Our target is a DUF4198 domain-containing protein.

Target sequence: MLPEKFETSINFKPDGSYTYKYDGTAVNAFVVIEIHENGALSEKDEAELKRDAEEAAKTPGIKKMTYTGEGRFNVVIEQDLKPGQVVIEQDLKPDQPATTVEIFTVTQGKDGVFVVAVPTIEEKVSDQLRVLGIKVDGKMNVFLPSNAKVLAHNASGTPGLLSKSYSWHIGALSDQPSIKFTLEP

Starting binder sequence: MKSADERLAERLAERARRRNDEELAETLFAILEYDKGRSTPRQSETRRELAERLDEFLERARRQ

Folding the sequences together gives this model.
Amino acid sequence: MLPEKFETSINFKPDGSYTYKYDGTAVNAFVVIEIHENGALSEKDEAELKRDAEEAAKTPGIKKMTYTGEGRFNVVIEQDLKPGQVVIEQDLKPDQPATTVEIFTVTQGKDGVFVVAVPTIEEKVSDQLRVLGIKVDGKMNVFLPSNAKVLAHNASGTPGLLSKSYSWHIGALSDQPSIKFTLEP
Amino acid sequence: MKSADERLAERLAERARRRNDEELAETLFAILEYDKGRSTPRQSETRRELAERLDEFLERARRQ
């Protein structure tokens, strides 16, 4: 699934653990493509997507997963994680679709450097998906603890009087938000 | 048993192949790779095989 209209955040603790939150909509791009070419998704496939969302909503960390039709979902995720841990830990069965909306990764290298980054879709494909009606308009926030030392970032917003976070507006699936930091003992 | 998502992806990939539609194939491949690159090592066998078939199709198309 691809993110659409959303707010997401990562709130880091001094020990490097973090809380991940996602609140917004997501879209199954295959459904959007099929509807564009054939006018509609089958009633069977719509019902199966609804059922899959209901099953996914039983997963710890998924607070809401509601299928709204035509490949779109309302999604609320909140999960406490450690570096290198996947956002939603699922045993995917052959008949179960991917139901997580994981917009970024958190890694820690051998040198102790944390990297928050976003997987991307190349600009050509991102533009084609936009023409099909898949438009990304999201906000990403990274909250760092007082022991953090930022090494590099490309955020448009930084902590100050008006905000406590590093922040990005995500307007395309080809955008590459990133922040690198260390946590001092 | 394949999910609705997997069956739909297969139908679209076969449609791209049948029509020799490189743009559709590139789009489907990028969506599958986006899912693979983000998260769990437990991506289904069906999705992995589909991405490989699309890559092979695109490689042959570029050599012509």

Every structure and outcome here is computed rather than measured.

We begin with T27F. The binder's T27, in its second helix, rests against target V125 and hydrogen-bonds to Q128. The predicted outcome is no real change in affinity. The phenylalanine reaches target I33, V125, Q128, L129 and L132 but cannot make the hydrogen bond, so wider packing may just offset a lost polar contact. The starting sequence remains our working design.

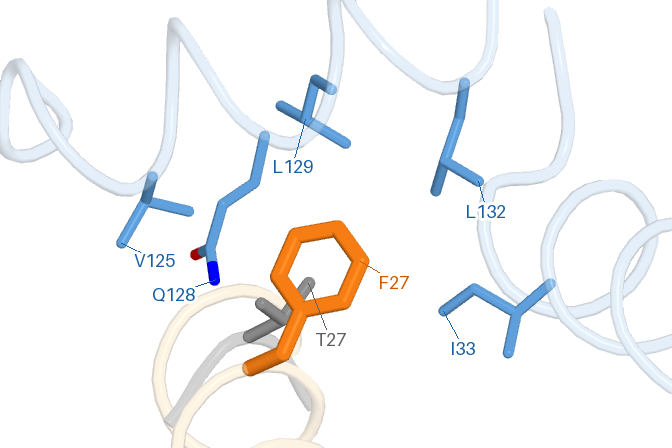
T27F, with the old side chain in gray, the new one in orange, and target I33, V125, Q128, L129 and L132 in blue. Each close-up shows one of several predicted models, with close polar atoms joined by dashes; only those that persist from model to model count as bonds in the text.

Next is A4M, in the binder's first helix, where the alanine sits against target E48 and L49. The predicted affinity conferred by A4M about equals that of the working design. Methionine also reaches target D45, but a greasy chain probably earns little on so acidic a surface. We keep alanine.

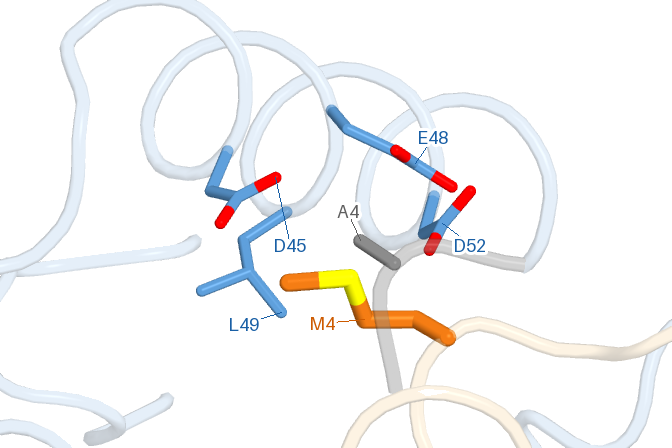
A4M beside target D45, E48, L49 and D52.

K2L replaces a lysine near the binder's N-terminus that has no lasting contact with the target. Should the binder carry K2L, its affinity is expected to hold steady. Leucine finds no partner either, which likely explains the indifference, and we leave it behind.

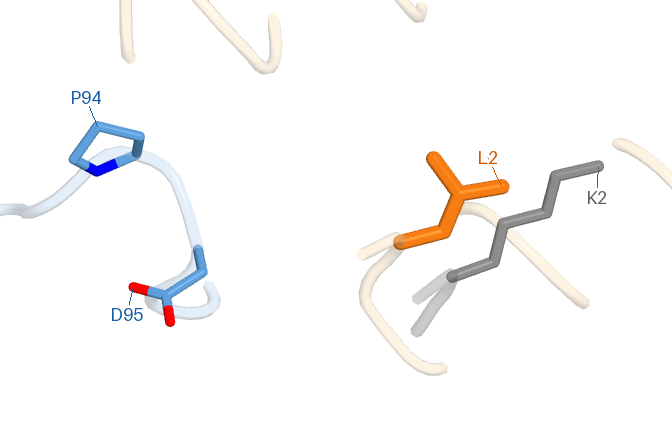
K2L with target P94 and D95.

Now two changes together, S3R and Y34V. The binder's S3 only grazes target P97, while its Y34, in the second helix, lies across target L2, P119, T120 and I121. The prediction is essentially unchanged affinity. Arginine settles against target D52, and valine retains only I121. A gain at one site could mask a loss at the other, but we cannot separate them. Neither is kept.

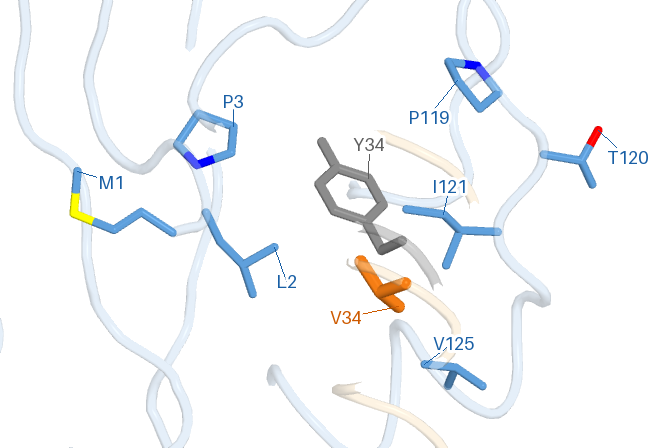
Y34V among target residues including L2, P119, T120 and I121.

E23P alters a glutamate early in the binder's second helix that leans on target Q128. The modelled affinity with E23P matches that of the working design. Proline hardly reaches Q128, suggesting that this contact contributes little, and the start of a helix is one place where proline often fits. E23 stays.

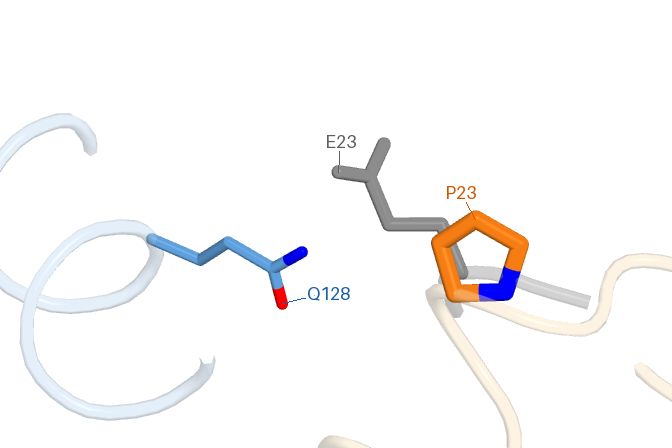
E23P next to target Q128.

Back in the first helix, we try D5V. The binder's aspartate hydrogen-bonds to target N28 and touches F30. With valine there, affinity is predicted to stay about level. Valine lies against both residues without the hydrogen bond, perhaps an even exchange of polar for nonpolar contact. We do not take it forward.

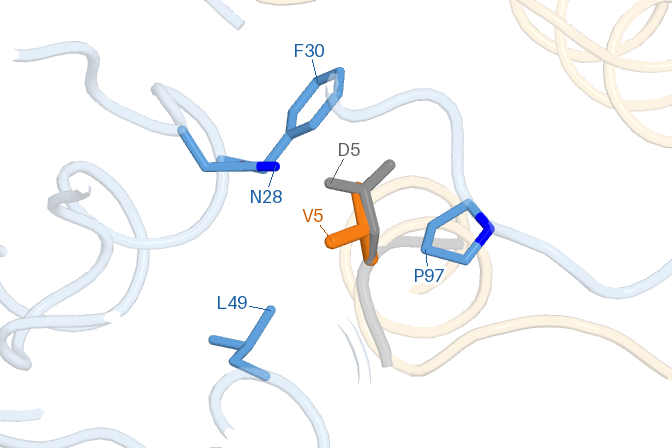
D5V with target N28, F30, L49 and P97.

The next step combines R38Q and R47F. The binder's R38, in the second helix, hydrogen-bonds to the backbone of target M1 and E102, while its R47, in the third, just brushes target F30. The predicted outcome is a gain of affinity.

Glutamine keeps the bond to the E102 backbone, and phenylalanine now packs against target F30. Binder S39 and T40 also pick up hydrogen bonds, both to target E102 and S39 to the V106 backbone. An aromatic ring plausibly suits F30 better than a charged group does, and the shorter glutamine may let the neighboring loop settle, but neither change can claim the credit alone. Both enter the working design.

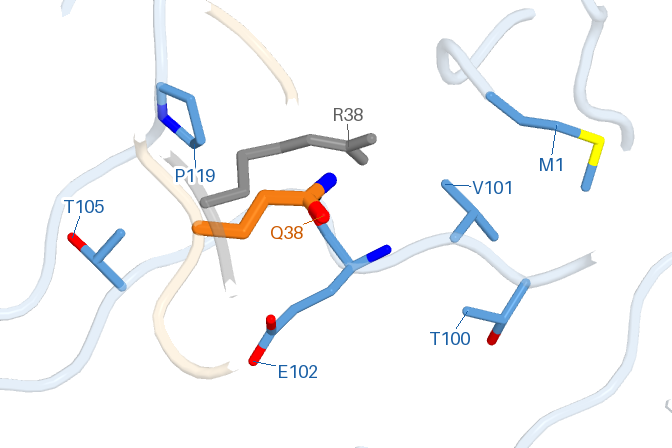
R38Q among target residues including M1, V101 and E102.

On that background comes A4V, again replacing the alanine against target E48 and L49. The computed affinity conferred by A4V is on a par with the working design's. Valine adds contact with target D45, while binder R11 trades its salt bridge to D45 for one to target E34. As with methionine, extra bulk seems to buy nothing, so alanine stays.

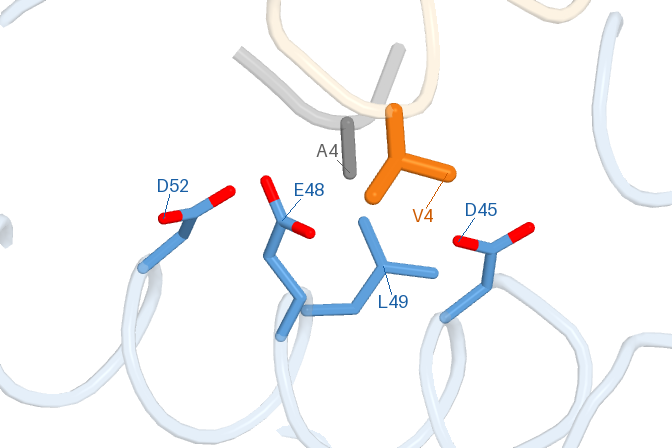
A4V beside target D45, E48, L49 and D52.

Now we pair E26A with F47W. The binder's E26, in the second helix, forms a salt bridge with target K124 and touches V125, though it also lies near the like-charged E122. Binder F47 rests on target F30. Should the binder carry both, its affinity is predicted to fall. Alanine gives up the salt bridge and scarcely meets V125, while tryptophan still contacts F30. The missing charge pair is a plausible cause, though the larger ring may also fit less well. We discard both.

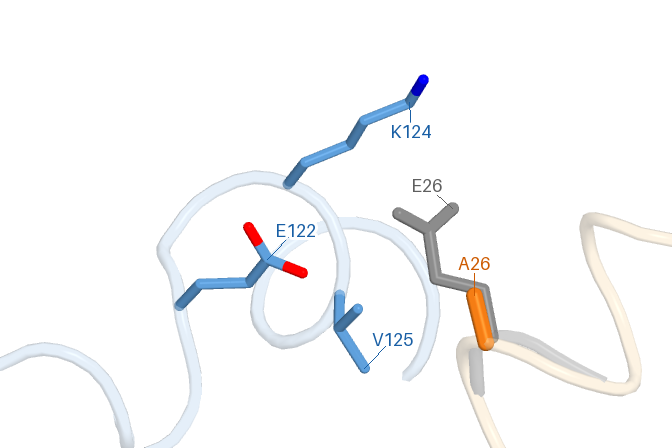
E26A with target E122, K124 and V125.

L8V and L28I alter two nonpolar residues. The binder's L8, in the first helix, touches target F30, V31 and E34, and its L28, in the second, touches F30. The prediction is no appreciable change in affinity. Valine loses V31, but both new side chains still meet F30, which may be what counts. The working design keeps its leucines.

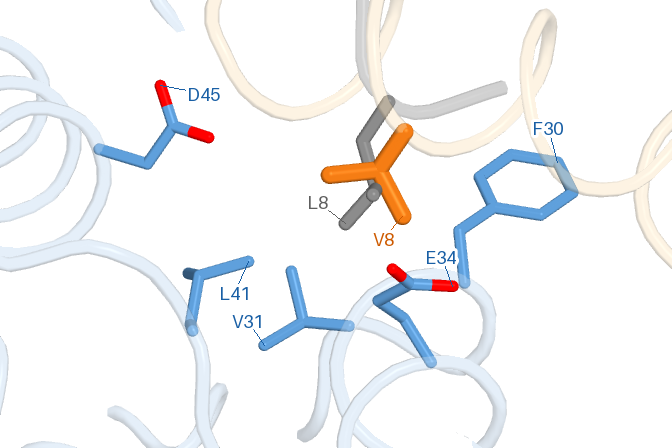
L8V among target F30, V31, E34, L41 and D45.

Next come L12M and Q43L. The binder's L12, in the first helix, lies against target F30 and I33, and its Q43, in the third, skims target L92 and K93. The predicted affinity conferred by this pair trails the working design's by a wide margin.

Methionine still meets F30 and I33, and leucine only grazes target Q90 and T100, but the whole binder shifts. Its A4 leaves target E48 and L49, and its R7 loses the salt bridge to E48. Flexible methionine may seat the helix differently, or the new leucine may pull it out of place; the local contacts do not tell us which. Both are dropped.

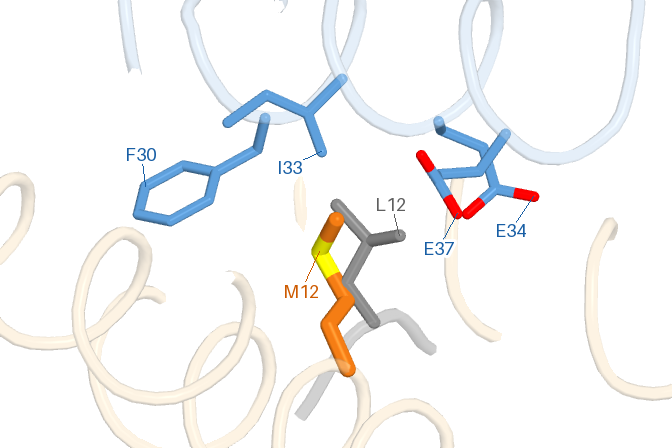
L12M with target F30, I33, E34 and E37.

We turn to Y34H with T40M. The binder's Y34 now covers target L2, P3, P119, T120 and I121, and its T40, in a loop, hydrogen-bonds to target E102. With these changes, affinity is expected to drop. Histidine keeps most of the patch and bonds to the P119 backbone. Methionine lies against target A98 and T100, without the E102 bonds. Since valine at binder position 34 was tolerated in another pairing, T40M is a suspect, though a polar ring may also suit the patch poorly. Neither is adopted.

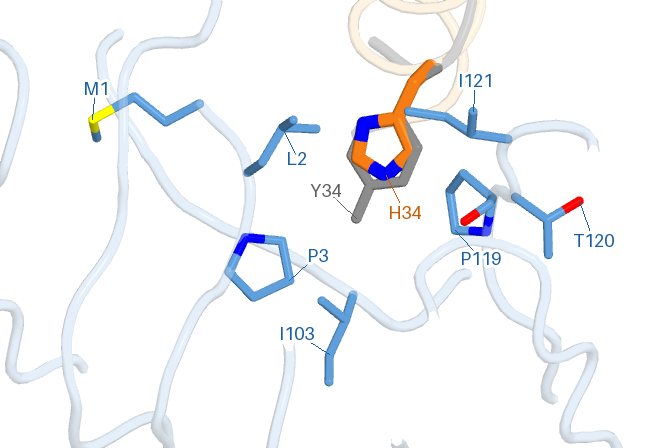
Y34H among target residues including L2, P3, P119, T120 and I121.

R11Y and R19L replace two arginines in the binder's first helix, which form salt bridges with target D45 and E37, respectively. The predicted outcome is a large loss of affinity. The variant has no reliable placement on the target, so we cannot describe new contacts. Removing two positive charges facing an acidic surface probably costs the binder its anchoring, though we cannot apportion the damage. Both arginines stay.

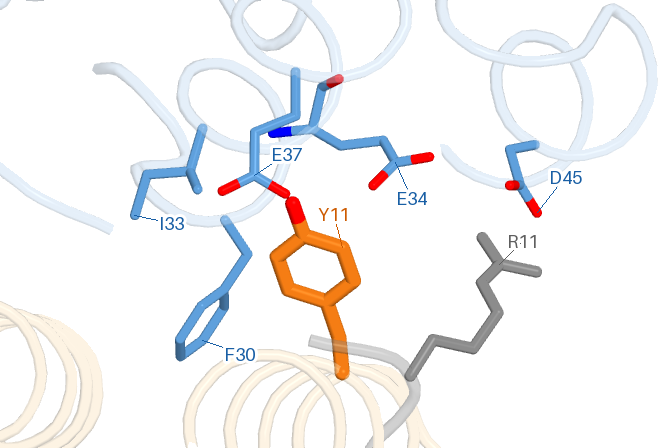
R11Y laid onto the working design's pose, near target residues including E34, E37 and D45.

Consider E23K and A30L, both in the second helix. The binder's E23 now hydrogen-bonds to target Q128, and its A30 sits against target V125. The modelled affinity with this pair falls short of the working design's. Lysine hardly reaches Q128, leucine still meets V125, and binder T27 loses contact with target V125 and L129. Proline gave up Q128 without apparent cost, so crowding by leucine is a reasonable guess, as is repulsion between the lysine and target K124. We keep neither.

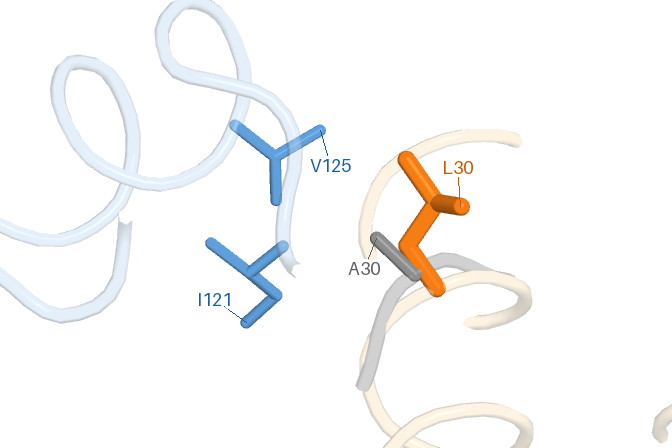
A30L beside target I121 and V125.

D5E lengthens a binder aspartate that, in the current working design, only brushes target N28, F30 and A98. Should the binder carry D5E, its affinity is predicted to stay much the same. Glutamate hydrogen-bonds to N28 and lies against F30, while binder S39 and T40 lose hydrogen bonds elsewhere. The effects may cancel, and we set the change aside.

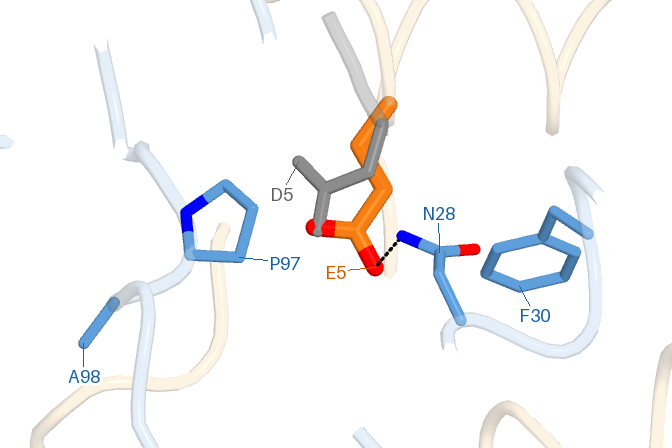
D5E with target N28, F30, P97 and A98.

A4V returns, this time with Q43D. The binder's A4 touches target E48 and L49, and its Q43 lightly meets target L92 and K93. The prediction is about the same affinity. Valine again adds target D45, and aspartate has no stable partner. Since A4V alone was neutral, the glutamine's glancing contacts look dispensable. The working design is unchanged.

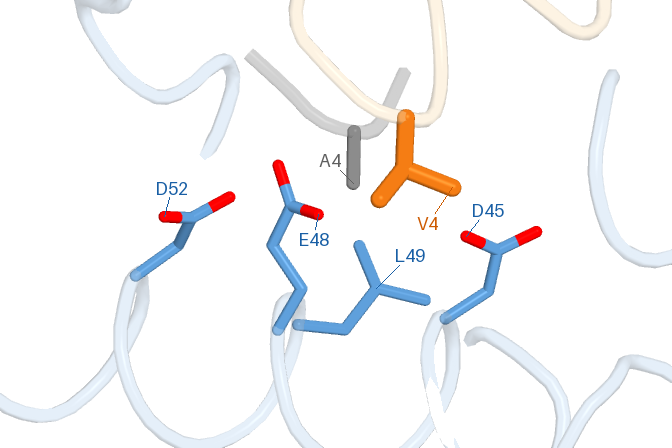
A4V with target D45, E48, L49 and D52.

Y34F removes just the hydroxyl from the binder tyrosine lying over target L2, P3, P119, T120 and I121. The computed affinity conferred by Y34F roughly equals that of the working design. Phenylalanine covers the same residues, so the hydroxyl appears unnecessary. Tyrosine stays.

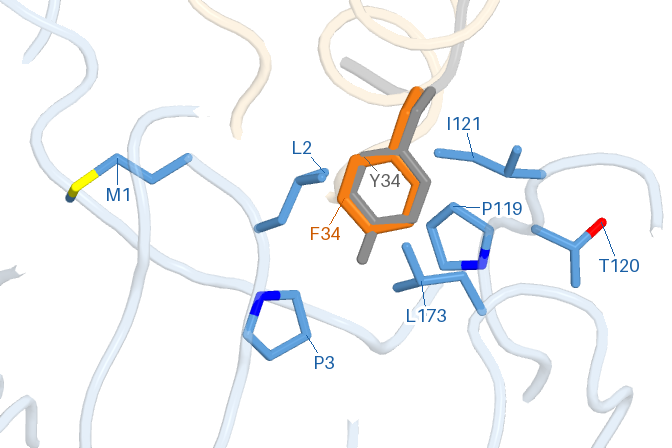
Y34F among target residues including L2, P3, P119, T120 and I121.

Now D5S, replacing the binder aspartate that sits at the fringe of target N28, F30 and A98. Should the binder carry D5S, its affinity is predicted to rise. Serine hydrogen-bonds to N28. Elsewhere, binder I31 reaches target L129, binder D35 bonds to the target's M1 backbone, and binder T40 meets target A98, though a few other contacts lapse.

The N28 bond cannot be the whole explanation, because glutamate makes it too, and valine earlier removed the charge without benefit. Perhaps the site favors a side chain that is at once small, neutral and polar. D5S joins the working design.

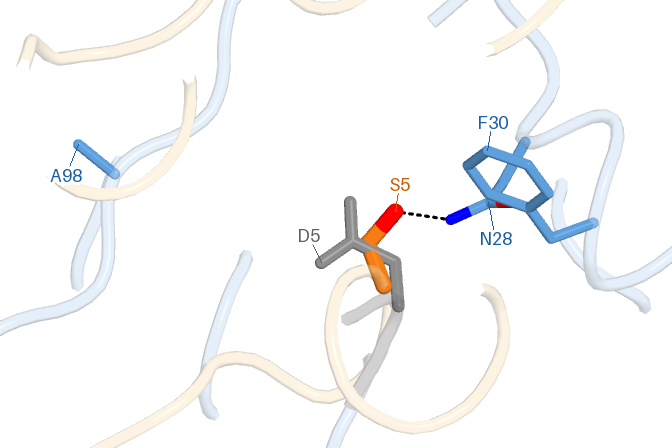
D5S with target N28, F30 and A98.

That gives us the best design overall, carrying D5S, R38Q and R47F. It has a confidently modelled interface and is predicted to bind far better than the starting sequence.

Final binder sequence: MKSASERLAERLAERARRRNDEELAETLFAILEYDKGQSTPRQSETFRELAERLDEFLERARRQ

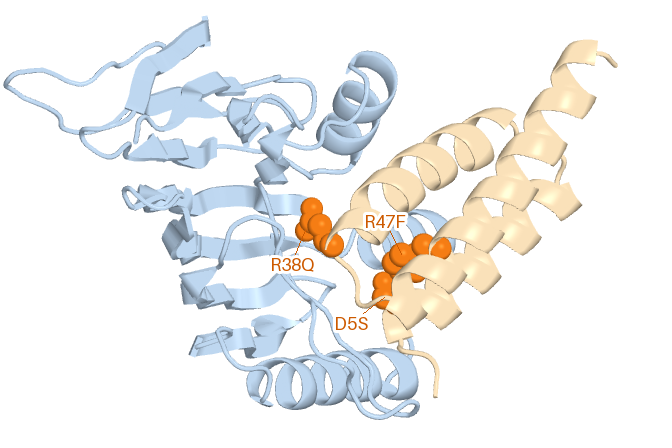
The whole final complex, with the target in pale blue, the binder in pale orange, and the side chains that differ from the start as orange spheres.

So what does this target want? The predictions favor a nonpolar cluster around its F30, supplied by binder A9, L12, L28, I31, L32 and F47, with L8 alongside. They favor positive charge along the binder's first helix, where R7, R11, R15 and R19 face target E48, D45, E34 and E37. Binder E26 supplies the negative partner for target K124.

At the polar sites, the predictions favor serine at binder position 5, bonding to target N28, and glutamine at 38, bonding to the target's E102 backbone, though the glutamine was only tested together with F47. Tyrosine and phenylalanine serve equally at binder position 34, over the target's patch from P119 to I121. Extra nonpolar bulk at binder positions 2, 4 and 27 brings no predicted benefit.

Above all, the predictions argue against removing R11 and R19 together, or combining L12M with Q43L. They also suggest caution about losing E26, enlarging A30 or replacing T40 with a nonpolar residue, although each of those warnings comes from a paired change and could belong to its partner.